# An antibody Fv against a DUF5666 protein

The target was a DUF5666 domain-containing protein from Alphaproteobacteria.

Target sequence: MKLSTALFTSALAIGLAFGFTALPTGTAEAGEVKGKIESTKKEGRQIKIGGKTYFISGSRTNVCIKGTCDADRAELKVGMSCKGNTSGKKKGMEFKKVSCK

Starting Fv: VH: DVQLQESGPGLVKPSQSLSLTCTVTGYSITSLHRWNWIRQFPGNKLEWMGYIYSEGRTYYNPSLKSRISITRDTSKNQFFLQLNSVTTEDTATYYCAILQQNFNYWGQGTLVTVSA VL: DIVLTQSPTIMSVSPGEKVTLTCSASSSVNTGRLYWYQQKPGSSPKVWIYSASNLASGVPARFSGSGSGTSYSLTISSMEAEDAASYFCLQKHDTVYTFGGGTKLELK

Computed backbone of the complex, before any changes:
């Protein structure tokens, strides 16, 4: 399955790994997303990492910022370095947990 | 150690505004924590009123959003509650608090009575 | 908004008995944002359990929390006199907190 620029599955390829191709950013293990926030929309409901748009649910997503968890998504800022895992929501493009610093 | 202390008038007349101050010591209110106001009515029911967050962003209980304002003065490490157009139903003990996981601190509370 | 319902309003329990307090949500809540508070007369509430099952510092091991979705419980394995208090659940959904109505736990 290839990702389009509109809505993406959450799966990432690792180098020459099977099934998915990431744009030229760092690769992650299956289900893991790493990278810097390139843009934010709708007060953190959407963040762009590695050219892909991910969703942050205000109710479902656990957001950690600089080691403080249960943070509000509106505190996610462009340039933060993030690591997270997606869930099955939003066709696999919603974070279950995302930690940024 | 973190301490929160409420202060303000204990008696307010109906239709006026209730104004309270929370003075915080031992921690900065500009941190990445939510700084809450909560009230407890006679009969012990608790109601979350709102919080102010890092860059001064505020979020309110939808039931109060037409009457409530939370502000802060970072130079004094204080944050404030204003509740407009009060009635006797706003009589309660008012608390300021942090409610984030095990980082959880409450002031001692201050009784505000709304009475003619 | 999510409504949290705690029943009964008052519960009387003999020393040494097992206690189960319940908190029911009108729709599914995030277990990582489900709290229990203990309050004794004249004092502010104290966090007792956070993230549905993690005991706050200083809470005796006889307490436990469990649940998911719409149903949560606080359990005391053996009632002690010092456990007589009011207990409230709290949840955060997006940017909004809501409290349950509370259960007053009395020693019989």
């Amino acid at each position: 399955m290839k990702l389009s620029t509109a809505l993406f599955t959450s799966a990432l390829a690792i180098g020459l790994a099977f099934g998915f191709t990431a744009l030229p950013t760092g690769t992650a293990e299956a289900g893991e997303v790493k990278g810097k926030i390139e843009s934010t929309k709708k007060e953190g409901r959407q963040i762009k990492i590695g050219g892909k748009t991910y969703f942050i649910s205000g109710s479902r997503t656990n957001v950690c910022i600089k080691g403080t968890c249960d943070a509000d998504r509106a505190e996610l800022k462009v340039g933060m370095s993030c690591k997270g895992n997606t869930s099955g929501k939003k066709k696999g493009m919603e974070f279950k947990k995302v930690s940024c610093k | 150690d973190v301490q929160l202390q409420e202060s303000g008038p204990g008696l307010v007349k109906p239709s006026q505004s209730l104004s309270l101050t929370c003075t915080v010591t031992g921690y900065s209110i500009t941190s990445l924590h939510r700084w809450n106001w909560i009230r407890q009515f006679p009969g012990n029911k608790l109601e979350w009123m709102g919080y102010i967050y890092s860059e001064g962003r505020t979020y309110y209980n939808p039931s109060l959003k037409s009457r409530i304002s939370i502000t802060r003065d970072t130079s004094k490490n204080q944050f404030f509650l204003q509740l407009n157009s009060v009635t006797t139903e706003d009589t309660a003990t008012y608390y300021c608090a942090i409610l984030q996981q095990n980082f959880n601190y409450w002031g001692q509370g201050t009784l505000v009575t709304v009475s003619a | 908004d999510i409504v949290l319902t705690q029943s009964p309003t008052i519960m009387s329990v003999s020393p040494g008995e097992k206690v189960t307090l319940t908190c029911s949500a009108s729709s599914s809540v995030n277990t990582g944002r489900l709290y229990w508070y203990q309050q004794k007369p004249g004092s502010s509430p104290k966090v007792w359990i956070y993230s549905a099952s993690n005991l706050a510092s200083g809470v005796p091991a006889r307490f436990s929390g469990s649940g998911s979705g719409t149903s949560y419980s606080l359990t005391i394995s053996s009632m002690e006199a010092e456990d007589a208090a009011s207990y409230f659940c709290l949840q955060k959904h997006d940017t909004v907190y809501t409290f349950g109505g509370g259960t007053k736990l009395e020693l019989k």

The site consisted mostly of loops, running from Gly58 and Ser59, past Ile65, to a charged stretch containing Asp70, Asp72, Arg73, Glu75 and Lys77. Binder residues carry H: or L: for the heavy or light chain, each numbered sequentially; target residues have no prefix. All structures and outcomes here were computed, not measured.

## L:H93N

L:His93, in CDR-L3, lay against Ser59. Its swap to asparagine was expected to raise affinity, and the mutant became the baseline. The asparagine only grazed Ser59, so the contacts did not explain the gain.

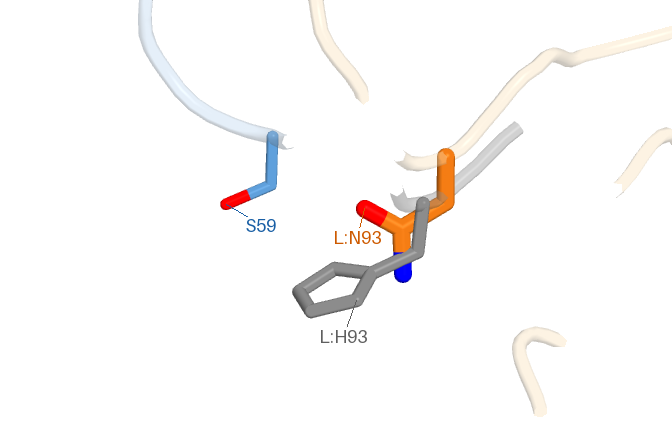
L:H93N beside Ser59, with the old side chain gray, the new one orange and the target blue. Here and below, any dashes link polar atoms that lie close in one sampled model; the text follows the consensus of the predictions, so the two can differ.

## H:Y51K/H:Y53K/L:N93H

Lysines replaced two CDR-H2 residues: H:Tyr51, which hydrogen-bonded to Asp72, and H:Tyr53, which rested on Glu75. L:Asn93, near Ser59, reverted to histidine. The mutant was predicted to bind far less readily and could not be placed reliably. Positive charge was perhaps a poor substitute for the rings, even beside acids.

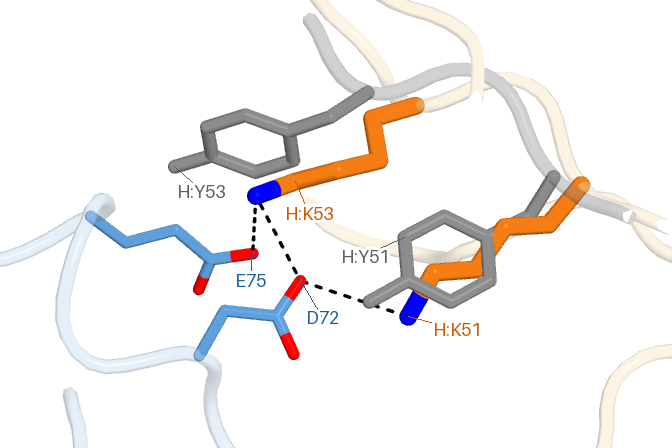
H:Y51K/H:Y53K with Asp72 and Glu75.

## L:N30Y

L:Asn30, in CDR-L1, hydrogen-bonded to the Ser59 backbone. With tyrosine there, modelled affinity fell below the baseline. The ring met Arg60, while L:Arg33 lost its packing against Asp70. A small amide probably suited the exposed backbone better.

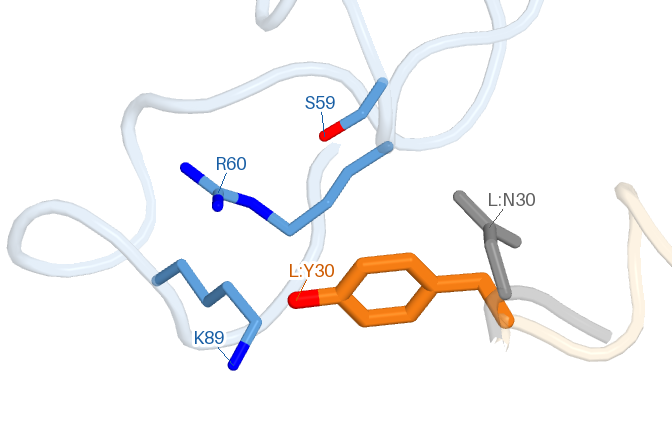
L:N30Y with Ser59, Arg60 and Lys89, the old binder overlaid on the new pose.

## L:N93T

Threonine was tried in place of L:Asn93, which brushed Ser59. It greatly hurt predicted binding, leaving no dependable pose. So faint a contact could hardly explain this; branching near the backbone may have disturbed the loop.

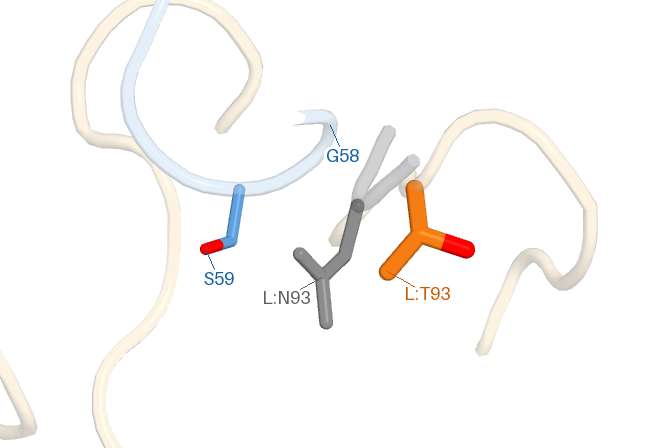
L:N93T with Gly58 and Ser59.

## H:Y53H/L:R33V/L:D94T

H:Tyr53 rested on Glu75. L:Arg33 bonded to the Gly58 and Thr61 backbones and lay against Asp70, while L:Asp94 paired backbones with Gly58 and formed a salt bridge with Arg73. In the model, these swaps seemed to hurt binding.

The pose shifted. H:His53 bonded to Asp72, but L:Val33 kept only the Asp70 packing and L:Thr94 merely skimmed Ser59. Losing the light chain's polar anchors probably outweighed the new bond.

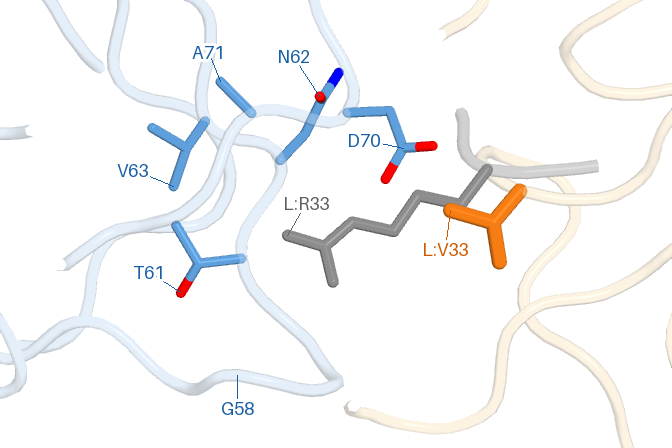
L:R33V with Gly58, Thr61, Asn62 and Asp70.

## H:Y53F/L:Y35P/L:D94W

Here the swaps fell on H:Tyr53 beside Glu75, L:Tyr35, which hydrogen-bonded to Asp70, and L:Asp94, which held Gly58 and Arg73. They were expected to lower affinity sharply. H:Phe53 still met Glu75, but L:Pro35 made no lasting contact and L:Trp94 offered Arg73 only packing. Lost polar bonds, or strain from proline, could have been responsible.

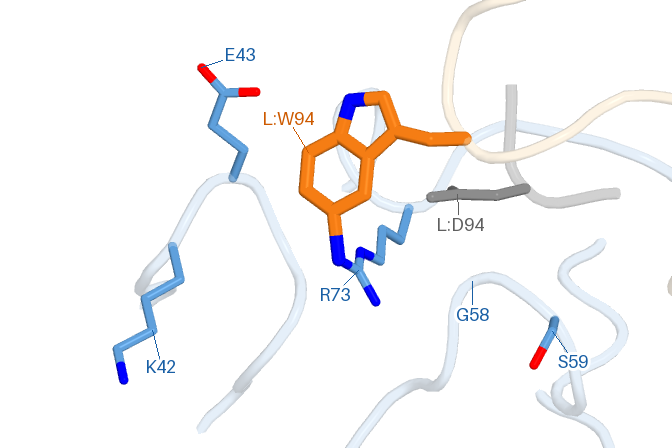
L:D94W with Gly58, Ser59 and Arg73.

## H:L32I/H:E55S

H:Leu32, in CDR-H1, scarcely reached Ile65 and Glu75, and H:Glu55 formed a salt bridge with Lys77. The double mutant was predicted to bind more readily and became the baseline.

H:Ile32 settled against Ile65 and Thr68, H:Ser55 hydrogen-bonded to Glu75, and H:Gln100 gained bonds to the Cys69 and Asp70 backbones. Closer packing and removal of an acid near Glu75 may both have contributed.

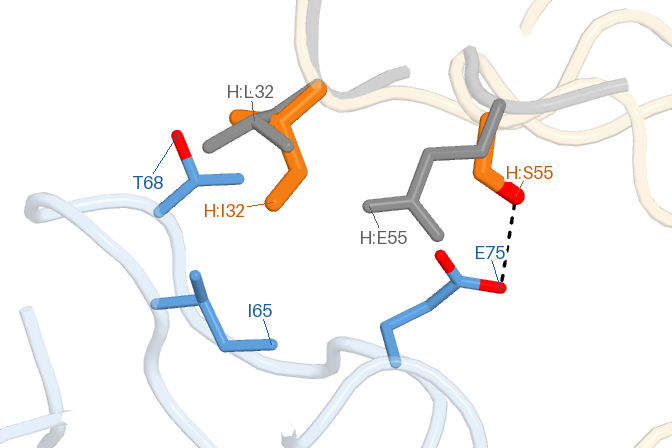
H:L32I/H:E55S with Ile65, Thr68 and Glu75, the old binder overlaid on the new pose.

## H:Y59R/L:T31S/L:T95V

H:Tyr59 lightly touched Glu43, Asp72 and Ala74, L:Thr95 grazed Asp72, and L:Thr31 had no regular partner. With all three swapped, computed affinity dropped far below the baseline. None of the new residues held a contact. Asp72 traded its salt bridge with H:Arg34 for one with H:Arg57, suggesting that the added arginine unsettled the charge network.

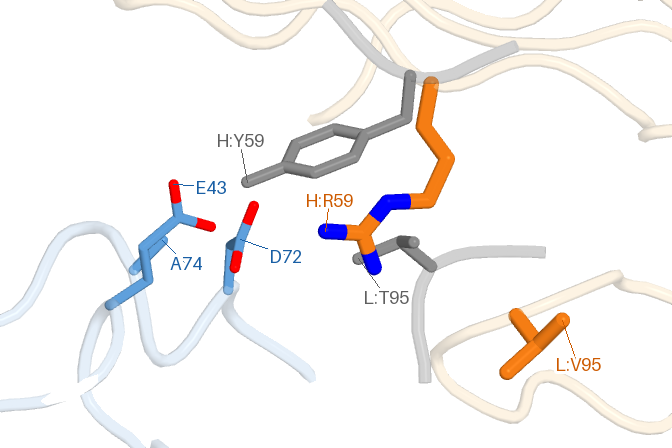
H:Y59R/L:T95V with Glu43, Asp72 and Ala74.

## H:S55G

H:Ser55 hydrogen-bonded to Glu75. Glycine was evaluated in its place and hurt predicted binding. That bond disappeared, as did the one from H:Gln100 to Cys69. Serine therefore seemed useful in itself, through its hydroxyl or by keeping the loop less flexible.

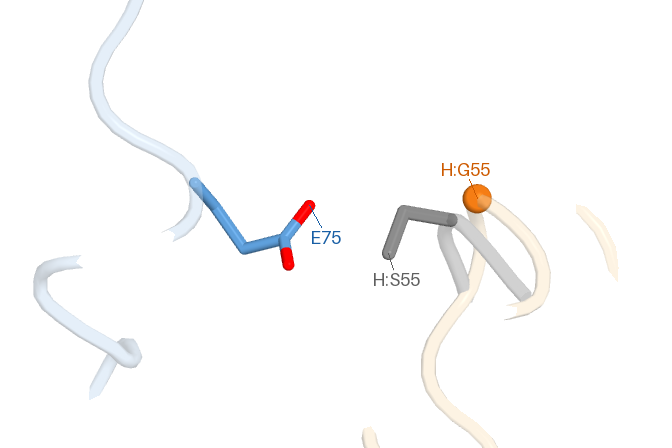
H:S55G with Glu75.

## H:I32L/H:Y53H/L:Y35R

H:Ile32 sat against Ile65 and Thr68, H:Tyr53 covered Asp72 and Glu75, and L:Tyr35 just reached Asp70. The combined swaps appeared to damage modelled binding severely.

H:Leu32 moved to Lys66, H:His53 bonded to Glu75 and L:Arg35 formed a salt bridge with Asp70. However, Glu75 lost its bonds to H:Ser55 and H:Arg57, so the new contacts may have displaced better ones.

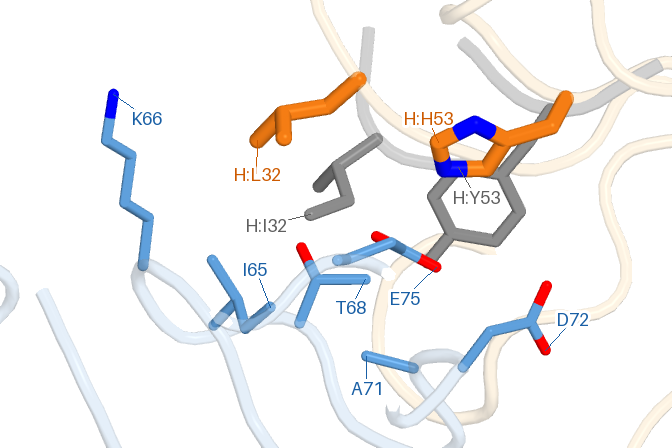
H:I32L/H:Y53H with Ile65, Lys66, Thr68, Asp72 and Glu75.

## H:Y59R/L:T95V

This pair returned without L:T31S, again replacing residues that grazed Asp72 and, for H:Tyr59, Glu43 and Ala74. It was expected to lower affinity greatly. H:Arg59 hardly reached Asp72, which lost its bonds to H:Arg34 and H:Tyr51. The earlier drop thus did not require L:T31S, and crowding of arginines around Asp72 remained a plausible cause.

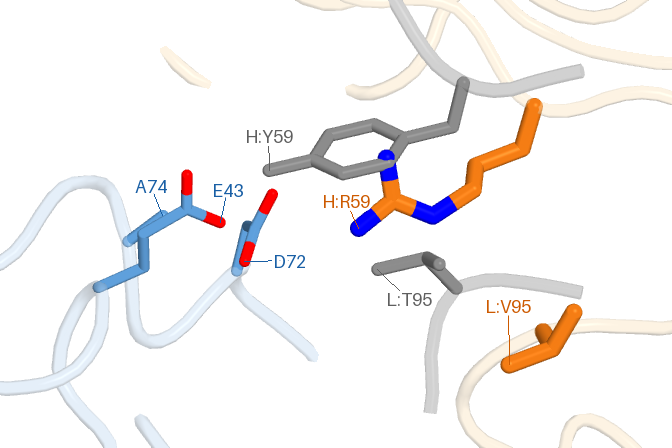
H:Y59R/L:T95V beside Glu43, Asp72 and Ala74.

## H:R57S/H:Y59A

H:Arg57 formed salt bridges with Glu43 and Glu75 and lay on Ala74, although close to the like-charged Lys77. H:Tyr59 made only its glancing contacts. With both shortened, the Fv was predicted to bind less readily. H:Ser57 brushed Glu75 and H:Ala59 held nothing, so the lost bridges probably outweighed any relief from repulsion.

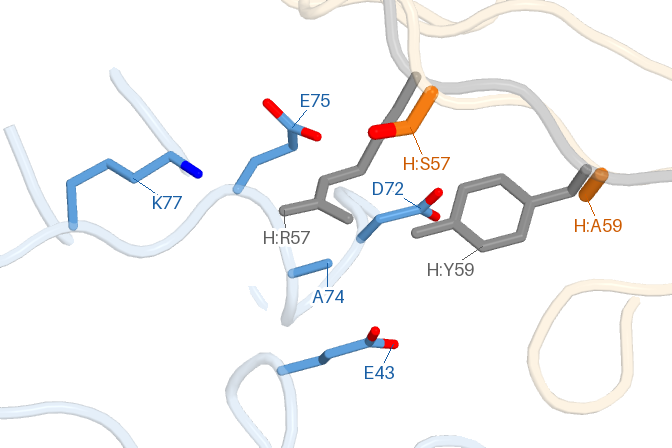
H:R57S/H:Y59A with Glu43, Ala74, Glu75 and Lys77.

## L:N93R

Arginine replaced L:Asn93, still at the edge of Ser59. Predicted affinity decreased steeply relative to the baseline. The arginine found no stable partner, and despite some gains elsewhere, heavy-chain contacts such as H:Gln100 with Cys69 were lost. The long cation may have altered how the Fv sat.

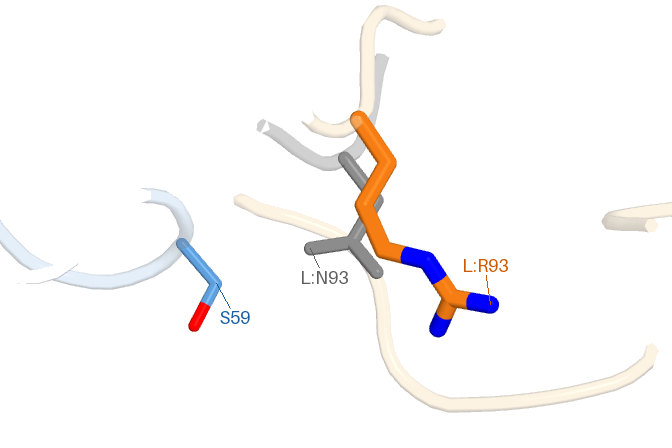
L:N93R with Ser59.

## H:R34G/H:Y59R/L:T95V

H:Arg34, in CDR-H1, formed salt bridges with Asp70 and Asp72 and bonded to the Asp70 backbone. It became glycine alongside the swaps at H:Tyr59 and L:Thr95, both marginal neighbours of Asp72. The combination helped predicted binding and became the baseline.

H:Gly34 made no lasting contact and L:Val95 only skimmed Asp72, but H:Arg59 now bridged Glu43 and Asp72, and H:Tyr53 gained a bond to the Asp72 backbone. Only H:R34G separated this mutant from the much poorer double. Removing one arginine probably let the other engage the acids, although the glycine was never tested alone.

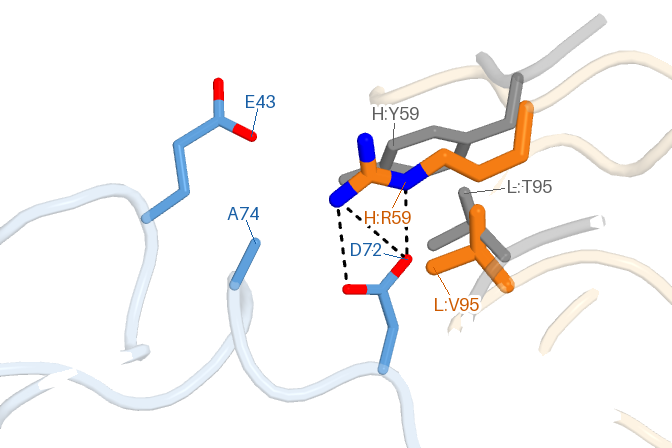
H:Y59R/L:T95V near Glu43, Asp72 and Ala74.

## H:Y51N/L:N93W

H:Tyr51 both lay against Asp72 and hydrogen-bonded to it, while L:Asn93 brushed Gly58 and Ser59. The two swaps seemed to weaken computed binding. L:Trp93 packed against and bonded to Ser59, but H:Asn51 lost touch with the target and H:Tyr53 lost its backbone bond. A looser hold on Asp72 was one likely cost.

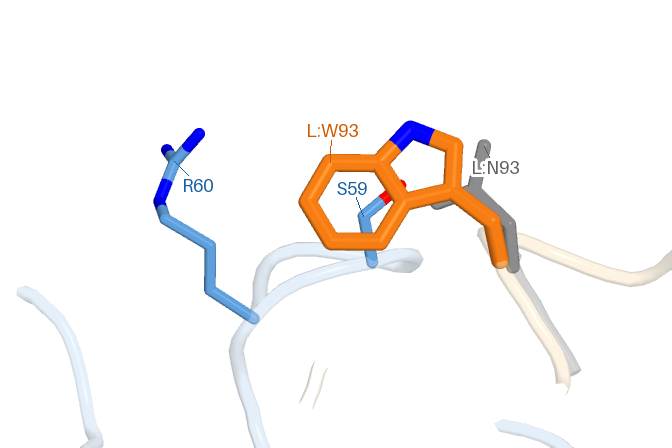
L:N93W with Ser59 and Arg60.

## H:R57N/L:R33N/L:Y97Q

H:Arg57 bridged Glu43 and Glu75, and L:Tyr97 hydrogen-bonded to Asp70. L:Arg33 bonded to Asn62 and the backbones of Gly58, Ser59 and Thr61. Swapping all three for amides was expected to lower affinity substantially.

H:Asn57 bonded to Glu75 and L:Asn33 to Asp70, while L:Gln97 had no firm partner and L:Asn30 rearranged its bonds. The amides apparently lacked the reach and charge to sustain the network.

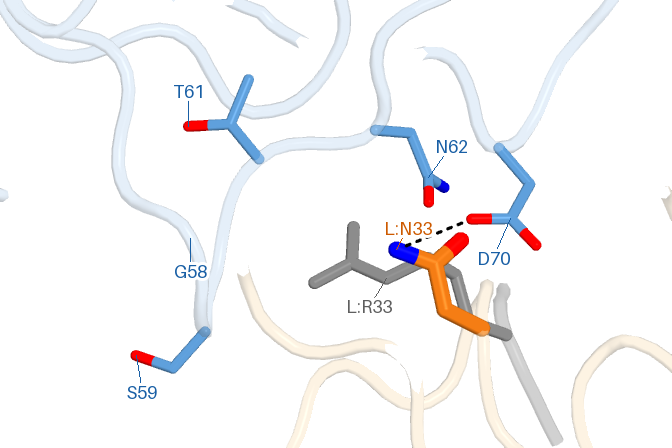
L:R33N with Gly58, Ser59, Thr61, Asn62 and Asp70.

## H:R59Q/L:R33E

H:Arg59 paired with Glu43 and Asp72, and L:Arg33 held the Gly58 loop while lying against Asp70. With glutamine and glutamate in their places, the Fv was predicted to bind far less readily, and no trustworthy pose emerged. Removing two cations and placing an acid near Asp70 probably spoiled the charge match.

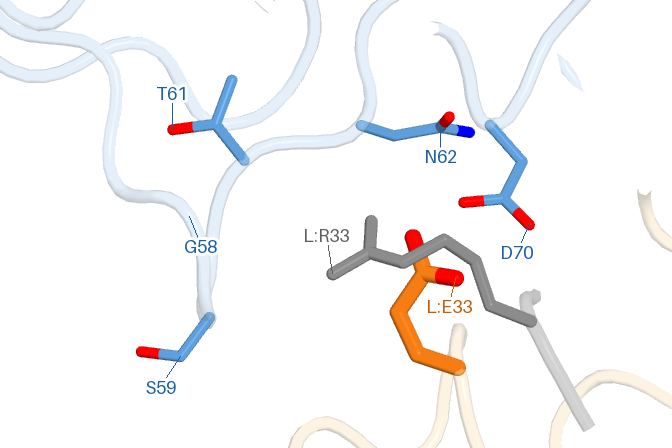
L:R33E with Gly58, Ser59, Thr61, Asn62 and Asp70.

## The resulting design

The best design carried H:L32I/H:R34G/H:E55S/H:Y59R/L:H93N/L:T95V. It was predicted to bind far better than the starting Fv, and its interface was modelled with confidence.

Final Fv: VH: DVQLQESGPGLVKPSQSLSLTCTVTGYSITSIHGWNWIRQFPGNKLEWMGYIYSSGRTRYNPSLKSRISITRDTSKNQFFLQLNSVTTEDTATYYCAILQQNFNYWGQGTLVTVSA VL: DIVLTQSPTIMSVSPGEKVTLTCSASSSVNTGRLYWYQQKPGSSPKVWIYSASNLASGVPARFSGSGSGTSYSLTISSMEAEDAASYFCLQKNDVVYTFGGGTKLELK

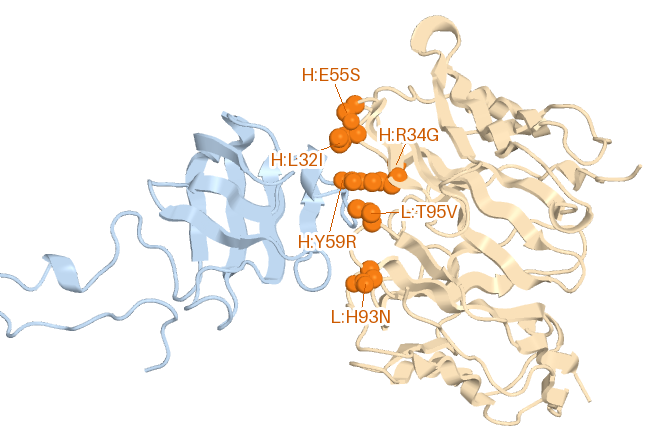
The final complex, with the target pale blue, the binder pale orange and the changed side chains as orange spheres.

## What the target wanted

At the acidic patch, the predictions favored well-placed arginines among hydrogen-bond donors. H:Arg57 and H:Arg59 between them reached Glu43, Asp72 and Glu75, supported by the rings of H:Tyr51 and H:Tyr53 and the small hydroxyl of H:Ser55. H:Gln100, L:Tyr35, L:Lys92 and L:Tyr97 surrounded Asp70, and the nonpolar H:Ile32 covered Ile65.

At the Gly58 loop, they favored polar residues that bonded to the backbone: L:Asn30, L:Arg33 and L:Asp94, the last also pairing with Arg73. L:Asn93 was preferred to histidine, threonine or arginine despite minimal contact.

The predictions argued against lysines in place of H:Tyr51 and H:Tyr53, shortening H:Arg57 or L:Arg33, and large rings in place of L:Asn30 or L:Asp94, although most of these swaps were tested only in combination. More positive charge was not reliably better: H:Arg59, with L:Val95, was favored only once H:Arg34 had gone.